The target is a response regulatory domain-containing protein from Streptomyces.

Target sequence: MATILAADDDADVRHVVAFRPAHAGHTAVEAEDGQRTWETARTRDDLALAVLDVRMPGLTGVEVRGRLRRDPATARLPVILLTAQGGEDDVEAGFGAGADDYVAKPFSPREVGSRMRAVLARTERHGV

The starting design, a 64-residue minibinder: SLEIYQELYDEVKGLSEEEGIEAVHKWAKENGKQHNSLLLASILYMIFGISDEESEKIMKFLKQ

Predicted starting complex, target first:
Amino acid sequence: MATILAADDDADVRHVVAFRPAHAGHTAVEAEDGQRTWETARTRDDLALAVLDVRMPGLTGVEVRGRLRRDPATARLPVILLTAQGGEDDVEAGFGAGADDYVAKPFSPREVGSRMRAVLARTERHGV
Amino acid sequence: SLEIYQELYDEVKGLSEEEGIEAVHKWAKENGKQHNSLLLASILYMIFGISDEESEKIMKFLKQ
């Protein structure tokens, strides 16, 4: 069982991200703004994946990822960034090491689920 | 809340694809305009493996 952080101020998107792990034997924790996302990510020690919308109120997903990468306790937490179509340049400015990935909005139910599954499979092989 | 979607998931899981699509459409009508079309399509994908094209058609129909 893994815990996934689902961070998006759009409740429809956040709920999709949270709903799928629950049916694969996982748990989701939700956050609806960047500050809450950061606080949740830095205080929990059981996260296996963070799915972050880039454009959230307060801290952006890129800013949260940057903070996570600078803290040794969270530096290896895999991150999937949800981007607006054509927003890949914003994401690249903050890329660091690790298993980062991104999914452009709008996305299909299949696309987001496949990316989450792929990341979690890699994490299990390298030790959660 | 996700609980009402969980109940729908459990109901649809026991149906054929055609029946499941109908159940989702009925559920959406009963819950008015405050339903999450993406999540409804995701339920059908999770249970039946519907294509991206079918997901788009369903989401468009659910939005009326």
């Amino acid at each position: 069982m893994a815990t996934i952080l689902a961070a998006d101020d759009d409740a429809d998107v956040r709920h999709v991200v949270a709903f799928r792990p629950a049916h694969a034997g996982h748990t989701a924790v939700e956050a609806e703004d960047g500050q809450r996302t950061w606080e949740t990510a830095r205080t929990r020690d059981d996260l296996a994946l963070a799915v972050l919308d880039v454009r959230m109120p307060g801290l952006t997903g890129v800013e949260v990822r940057g903070r996570l990468r600078r803290d040794p306790a969270t530096a290896r937490l895999p991150v999937i960034l949800l981007t607006a179509q054509g927003g890949e340049d914003d994401v690249e400015a903050g890329f660091g090491a690790g298993a980062d990935d991104y999914v452009a909005k709008p996305f299909s139910p299949r696309e987001v689920g496949s990316r989450m599954r792929a990341v979690l499979a890699r994490t299990e092989r390298h030790g959660v | 809340s996700l609980e009402i979607y969980q109940e729908l998931y459990d109901e649809v899981k026991g149906l054929s694809e055609e029946e499941g699509i109908e159940a989702v459409h009925k559920w959406a009508k009963e819950n008015g305009k405050q339903h999450n079309s993406l999540l409804l399509a995701s339920i059908l994908y999770m249970i039946f493996g519907i294509s991206d094209e079918e997901s788009e058609k369903i989401m468009k129909f659910l939005k009326q």

The site combines a target helix carrying D12, H15, V16, F19, R20 and H23 with the neighbouring segment from F107 to R110. Every structure here is predicted, and every binding outcome is inferred from those models rather than measured.

## Variant 1

Problem: What does Y9S, in the binder's first helix, do to the starting design?

Solution: Predicted affinity is far lower. Binder Y9 rests against target F19 and H23, whereas the serine variant cannot be placed with confidence. Serine is probably too small to cover those rings. The starting design remains the current lead.

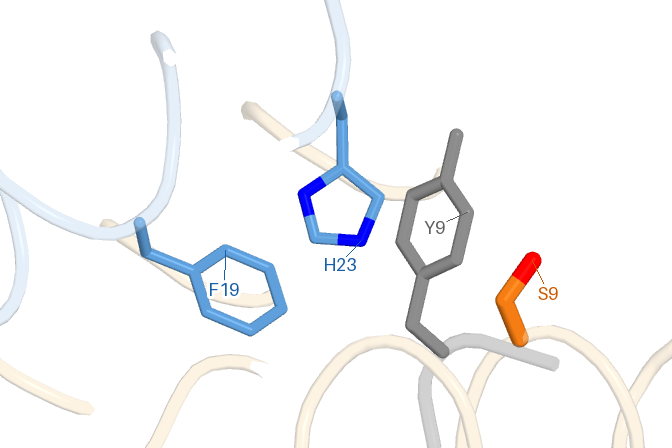
Y9S laid onto the earlier pose near target F19 and H23, with the old side chain gray, the new one orange and target residues blue. Throughout, dashed lines are the polar contacts of just the one model drawn; the discussion ignores those that don't recur across predictions.

## Variant 2

Problem: How does D52N, neutralising an acid in the binder's fourth helix, fare?

Solution: It is a poorer predicted binder and is dropped. Binder D52 hydrogen-bonds to target S108 and forms a salt bridge with R110. Losing the charge may matter, but the variant's pose is too uncertain to tell.

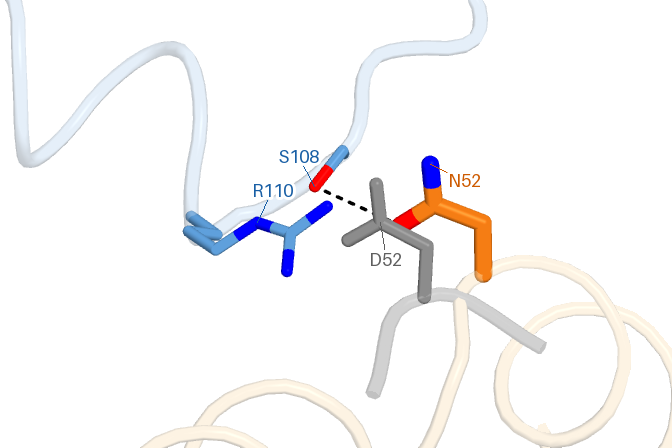
D52N beside target S108 and R110.

## Variant 3

Problem: Y45E exchanges a ring for an acid in the binder's third helix. What follows?

Solution: Predicted affinity is much higher, and this becomes the current lead. Tyrosine lies against target R20, P109 and R110. Glutamate still touches the last two and forms a salt bridge with R20, a plausible advantage between two arginines. Target R110 also trades its salt bridge with binder D52 for hydrogen bonds to the binder's backbone at G49 and I50.

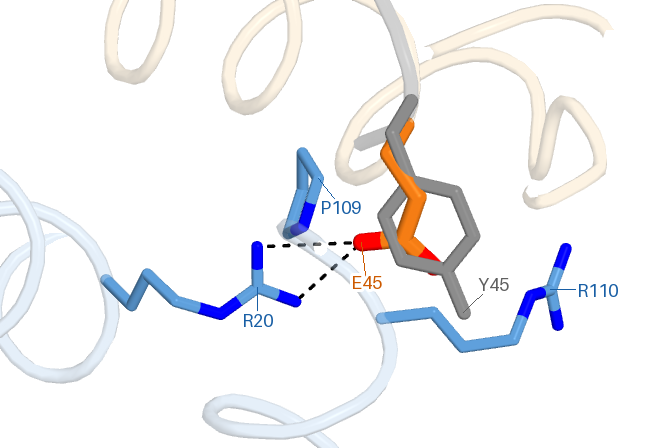
Y45E with target R20, P109 and R110.

## Variant 4

Problem: What is the effect of E45D+I50E+D52Q, spanning the binder's third helix, next loop and fourth helix?

Solution: The combination is expected to reduce affinity and is set aside. Binder D45 pairs with target R20 and R110 but leaves P109, as does binder S55. Binder position 50 loses its backbone hydrogen bond to target R110, while Q52 keeps the bond to target S108. No single edit can be blamed.

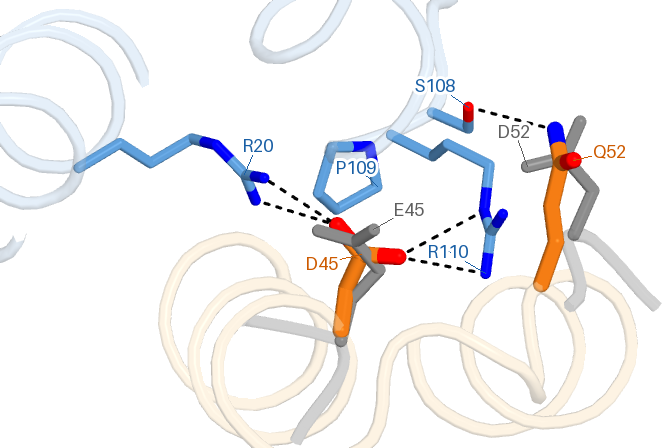
E45D and D52Q near target R20, S108, P109 and R110.

## Variant 5

Problem: How does E11S, in the binder's first helix, compare with the current lead?

Solution: Predicted affinity is essentially unchanged, so the edit is not kept. Neither side chain has a lasting contact with the target, which probably explains the indifference.

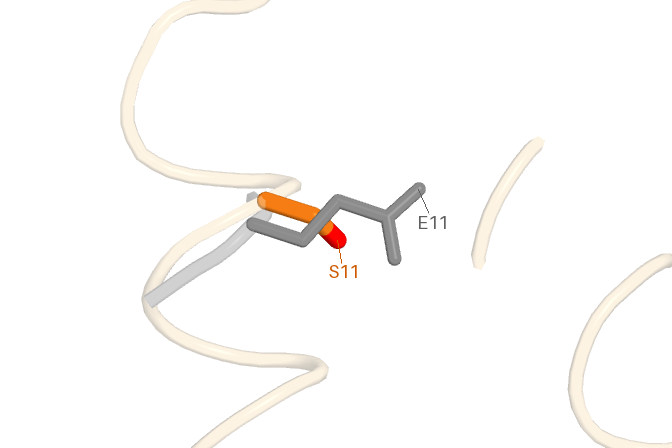
E11S, with no target residue close enough to draw.

## Variant 6

Problem: L39T puts a smaller, polar residue in the binder's third helix. What happens?

Solution: The result is a poorer predicted binder, and leucine stays. Binder L39 contacts target V16 and F19. Threonine keeps F19 and hydrogen-bonds to target H15, but no longer reaches V16, and binder E45 and S55 come away from target P109. New polar contacts apparently do not repay the lost packing.

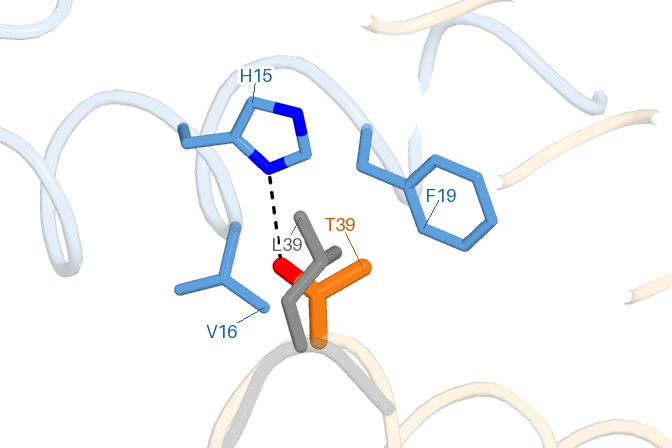
L39T among target H15, V16 and F19.

## Variant 7

Problem: What comes of L2F+S42L+D52T, in the binder's first, third and fourth helices?

Solution: Predicted affinity is lower, so the current lead stands. Binder F2 extends from target H15 to A18 and F19, and binder L42 adds target V16 and F19. However, T52 lacks the hydrogen bond to target S108, and packing around target F107 and P109 thins. Those losses may outweigh the added hydrophobic contact, though the edits cannot be separated.

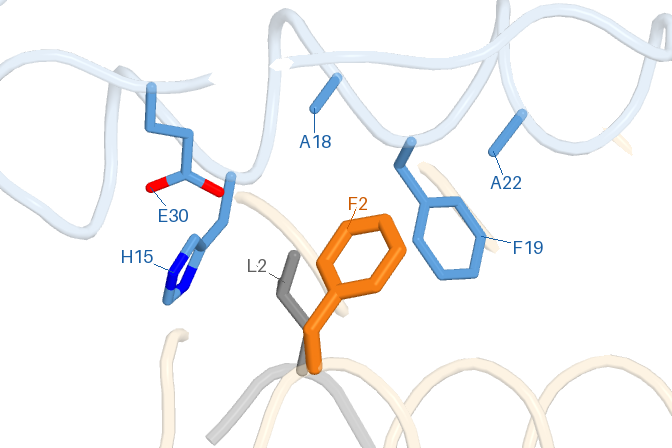
L2F with target H15, A18, F19, A22 and E30.

## Variant 8

Problem: Where does E45A, placing a methyl side chain in the binder's third helix, leave the design?

Solution: It is a far poorer predicted binder, and glutamate is retained. Alanine gives up the salt bridge to target R20 and the contacts with P109 and R110. Binder S42 picks up a hydrogen bond to R20, but this seems a weak substitute for a charged partner.

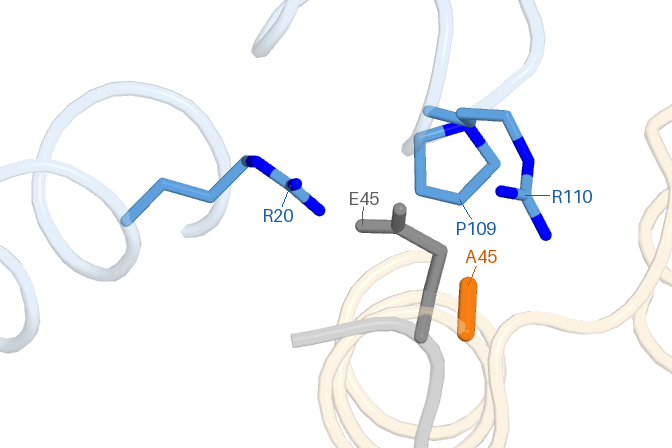
E45A beside target R20, P109 and R110.

## Variant 9

Problem: How does L2F+Q6L+L38A, across the binder's first and third helices, perform?

Solution: These edits are expected to reduce affinity, and none is kept. Binder F2 spreads along the target helix, but L6 cannot make glutamine's hydrogen bond to target H23. Binder L38 nestles against target V16, F107 and P109, whereas alanine only grazes V16 and P109. The binder loop's backbone bonds to target R110 also disappear. Any of these losses could contribute.

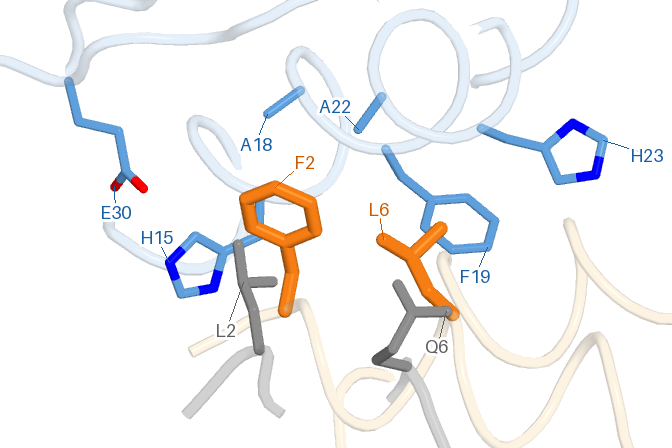
L2F and Q6L near target H15, A18, F19, A22, H23 and E30.

## Variant 10

Problem: Y9I introduces a branched hydrophobic residue into the binder's first helix. What is predicted?

Solution: Predicted affinity is much lower, so tyrosine stays. Isoleucine touches target F19 but misses H23. Binder Q6 also loses H23, and binder N36 loses its hydrogen bond to the backbone of target D12. Together with Y9S, this suggests that the position needs enough reach to span both target rings, beyond simply being hydrophobic.

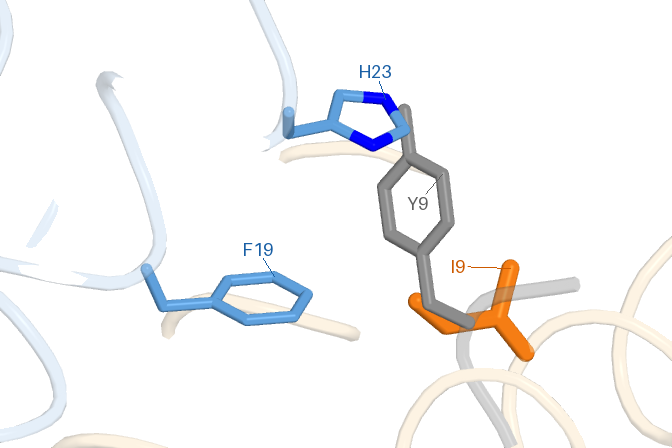
Y9I with target F19 and H23.

## Variant 11

Problem: What does A41V, a modest enlargement in the binder's third helix, do?

Solution: It leaves predicted affinity about the same and is not adopted. Alanine only brushes target P109. Valine settles against it, but binder S55 loses its own contact with that proline, so the changes may cancel.

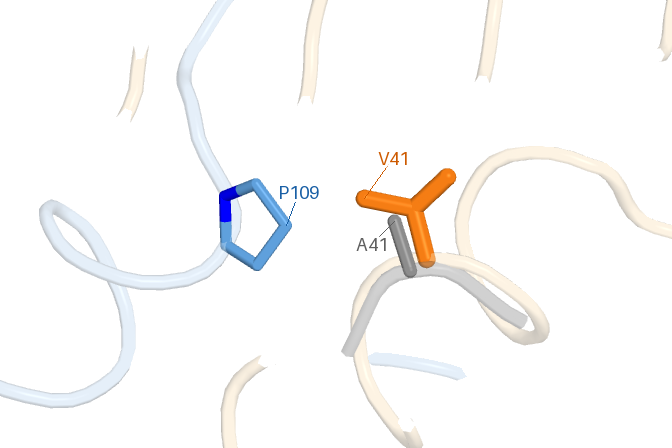
A41V next to target P109.

## Variant 12

Problem: How does L39I+E45S+G49E, in the binder's third helix and following loop, fare?

Solution: This is a much poorer predicted binder and is discarded. In the current lead, L39 meets target V16 and F19, E45 pairs with target R20, and the G49 backbone bonds to target R110. The variant has no reliable pose to compare. Removing the acid is a reasonable suspect given E45A, but the other edits may share responsibility.

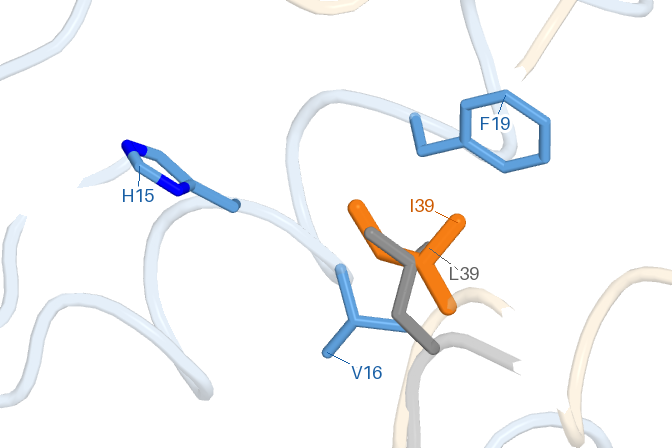
L39I near target H15, V16 and F19.

## Variant 13

Problem: What does Q6L, in the binder's first helix, do on its own?

Solution: It is expected to reduce affinity sharply, so glutamine remains. Leucine exchanges the hydrogen bond to target H23 for contact with F19, and some contacts with target P109 and R110 lapse. Binder Y9 gains a hydrogen bond to H23 without rescuing the design, suggesting that glutamine itself helps position the helix.

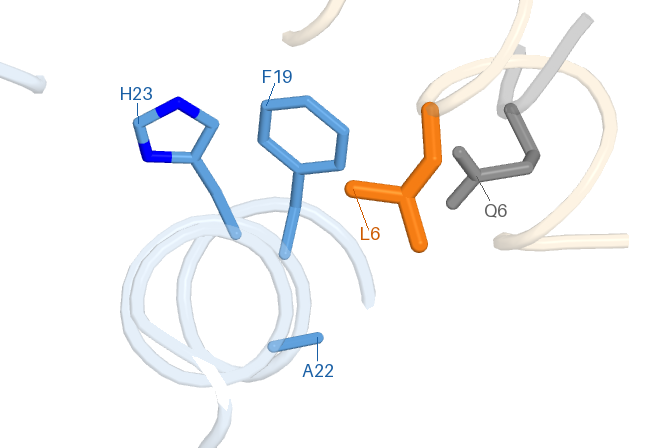
Q6L with target F19, A22 and H23.

## Variant 14

Problem: What follows from I4P+N36E+K63R, in the binder's first helix, the loop before its third, and its fourth?

Solution: Predicted affinity is far higher, and all three edits enter the current lead. Binder positions 4 and 63 have no persistent target contact before or after. Binder N36 hydrogen-bonds to the backbone of target D12, while E36 bonds to target H15 instead, despite bringing a like charge close to D12.

Along the binder's first helix, L2 gains contact with target A18, Y5 meets target H15, and Y9 hydrogen-bonds to target H23. Better seating against the target helix may explain the gain, but no edit is tested alone.

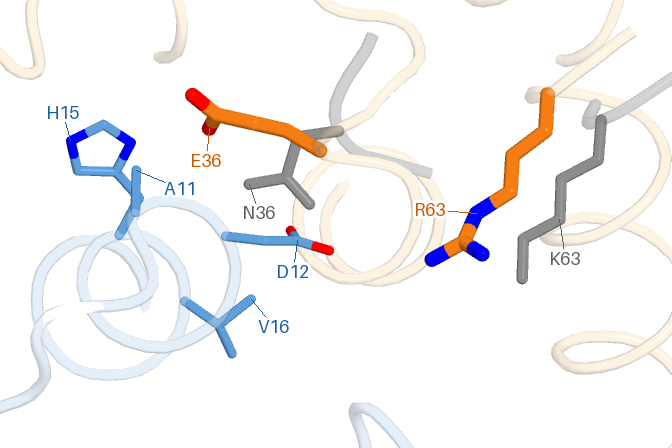
N36E and K63R, with target A11, D12, H15 and V16 drawn.

## Variant 15

Problem: S55T adds a methyl group in the binder's fourth helix. What is the result?

Solution: Predicted affinity holds about level, and serine stays. Threonine turns a glancing touch on target P109 into closer packing. As with A41V, extra contact at this proline appears to add little.

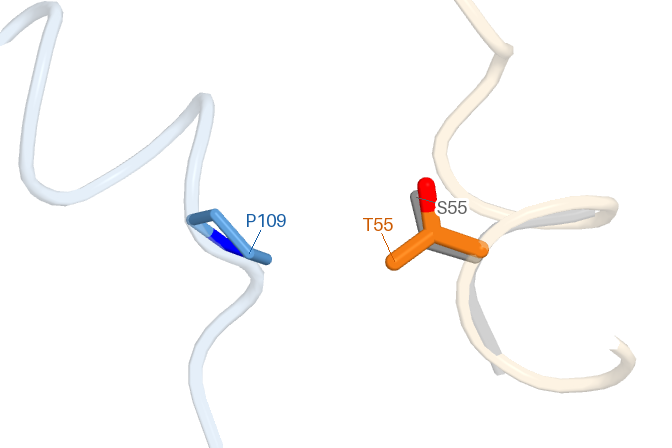
S55T beside target P109.

## Variant 16

Problem: How does L39H, bringing a polar ring into the binder's third helix, compare?

Solution: It is a comparable predicted binder and is not carried forward. Histidine preserves leucine's contacts with target H15, V16 and F19 and its backbone hydrogen bond to D12, although binder Y9 loses its bond to target H23 and binder L38 leaves target V13. Reach may matter more than strict hydrophobicity here, though the shorter threonine is tested on an earlier lead.

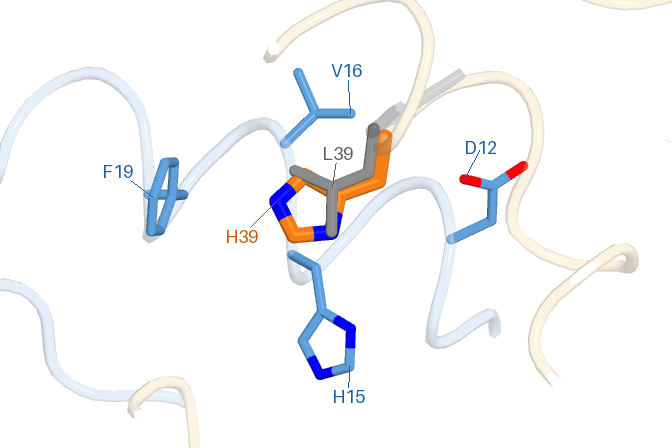
L39H among target D12, H15, V16 and F19.

## What the target wants

The best design overall is variant 14, which carries I4P+N36E+Y45E+K63R. It is a far better predicted binder than the start, and its interface is modelled with confidence.

Final sequence: SLEPYQELYDEVKGLSEEEGIEAVHKWAKENGKQHESLLLASILEMIFGISDEESEKIMKFLRQ

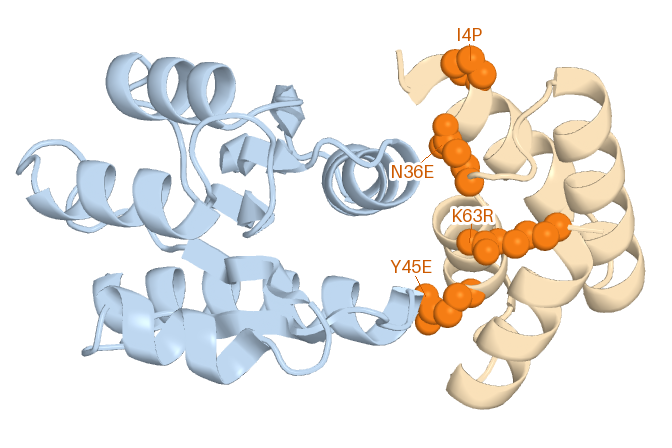
The final complex, with the target pale blue, the binder pale orange and side chains that differ from the start as orange spheres.

The predictions most clearly favor three binder residues: glutamate at 45, facing target R20 and R110; tyrosine at 9, spanning target F19 and H23; and glutamine at 6, hydrogen-bonding to target H23. At binder position 39 they favor a side chain that reaches target V16, with leucine and histidine serving about equally. They also prefer aspartate to asparagine at binder position 52, beside target S108.

Evidence from combined edits is less direct. It supports keeping binder L38 against target V16, F107 and P109, and the backbone of binder G49 and I50 against target R110. Binder P4, E36 and R63 are supported only as a set.

The predictions argue against removing the acid at binder position 45, shrinking 9 or 39, or replacing the amide at 6 with leucine. Extra bulk near target P109 brings no clear predicted benefit, so preserving the well-matched contacts appears more useful than simply adding new ones.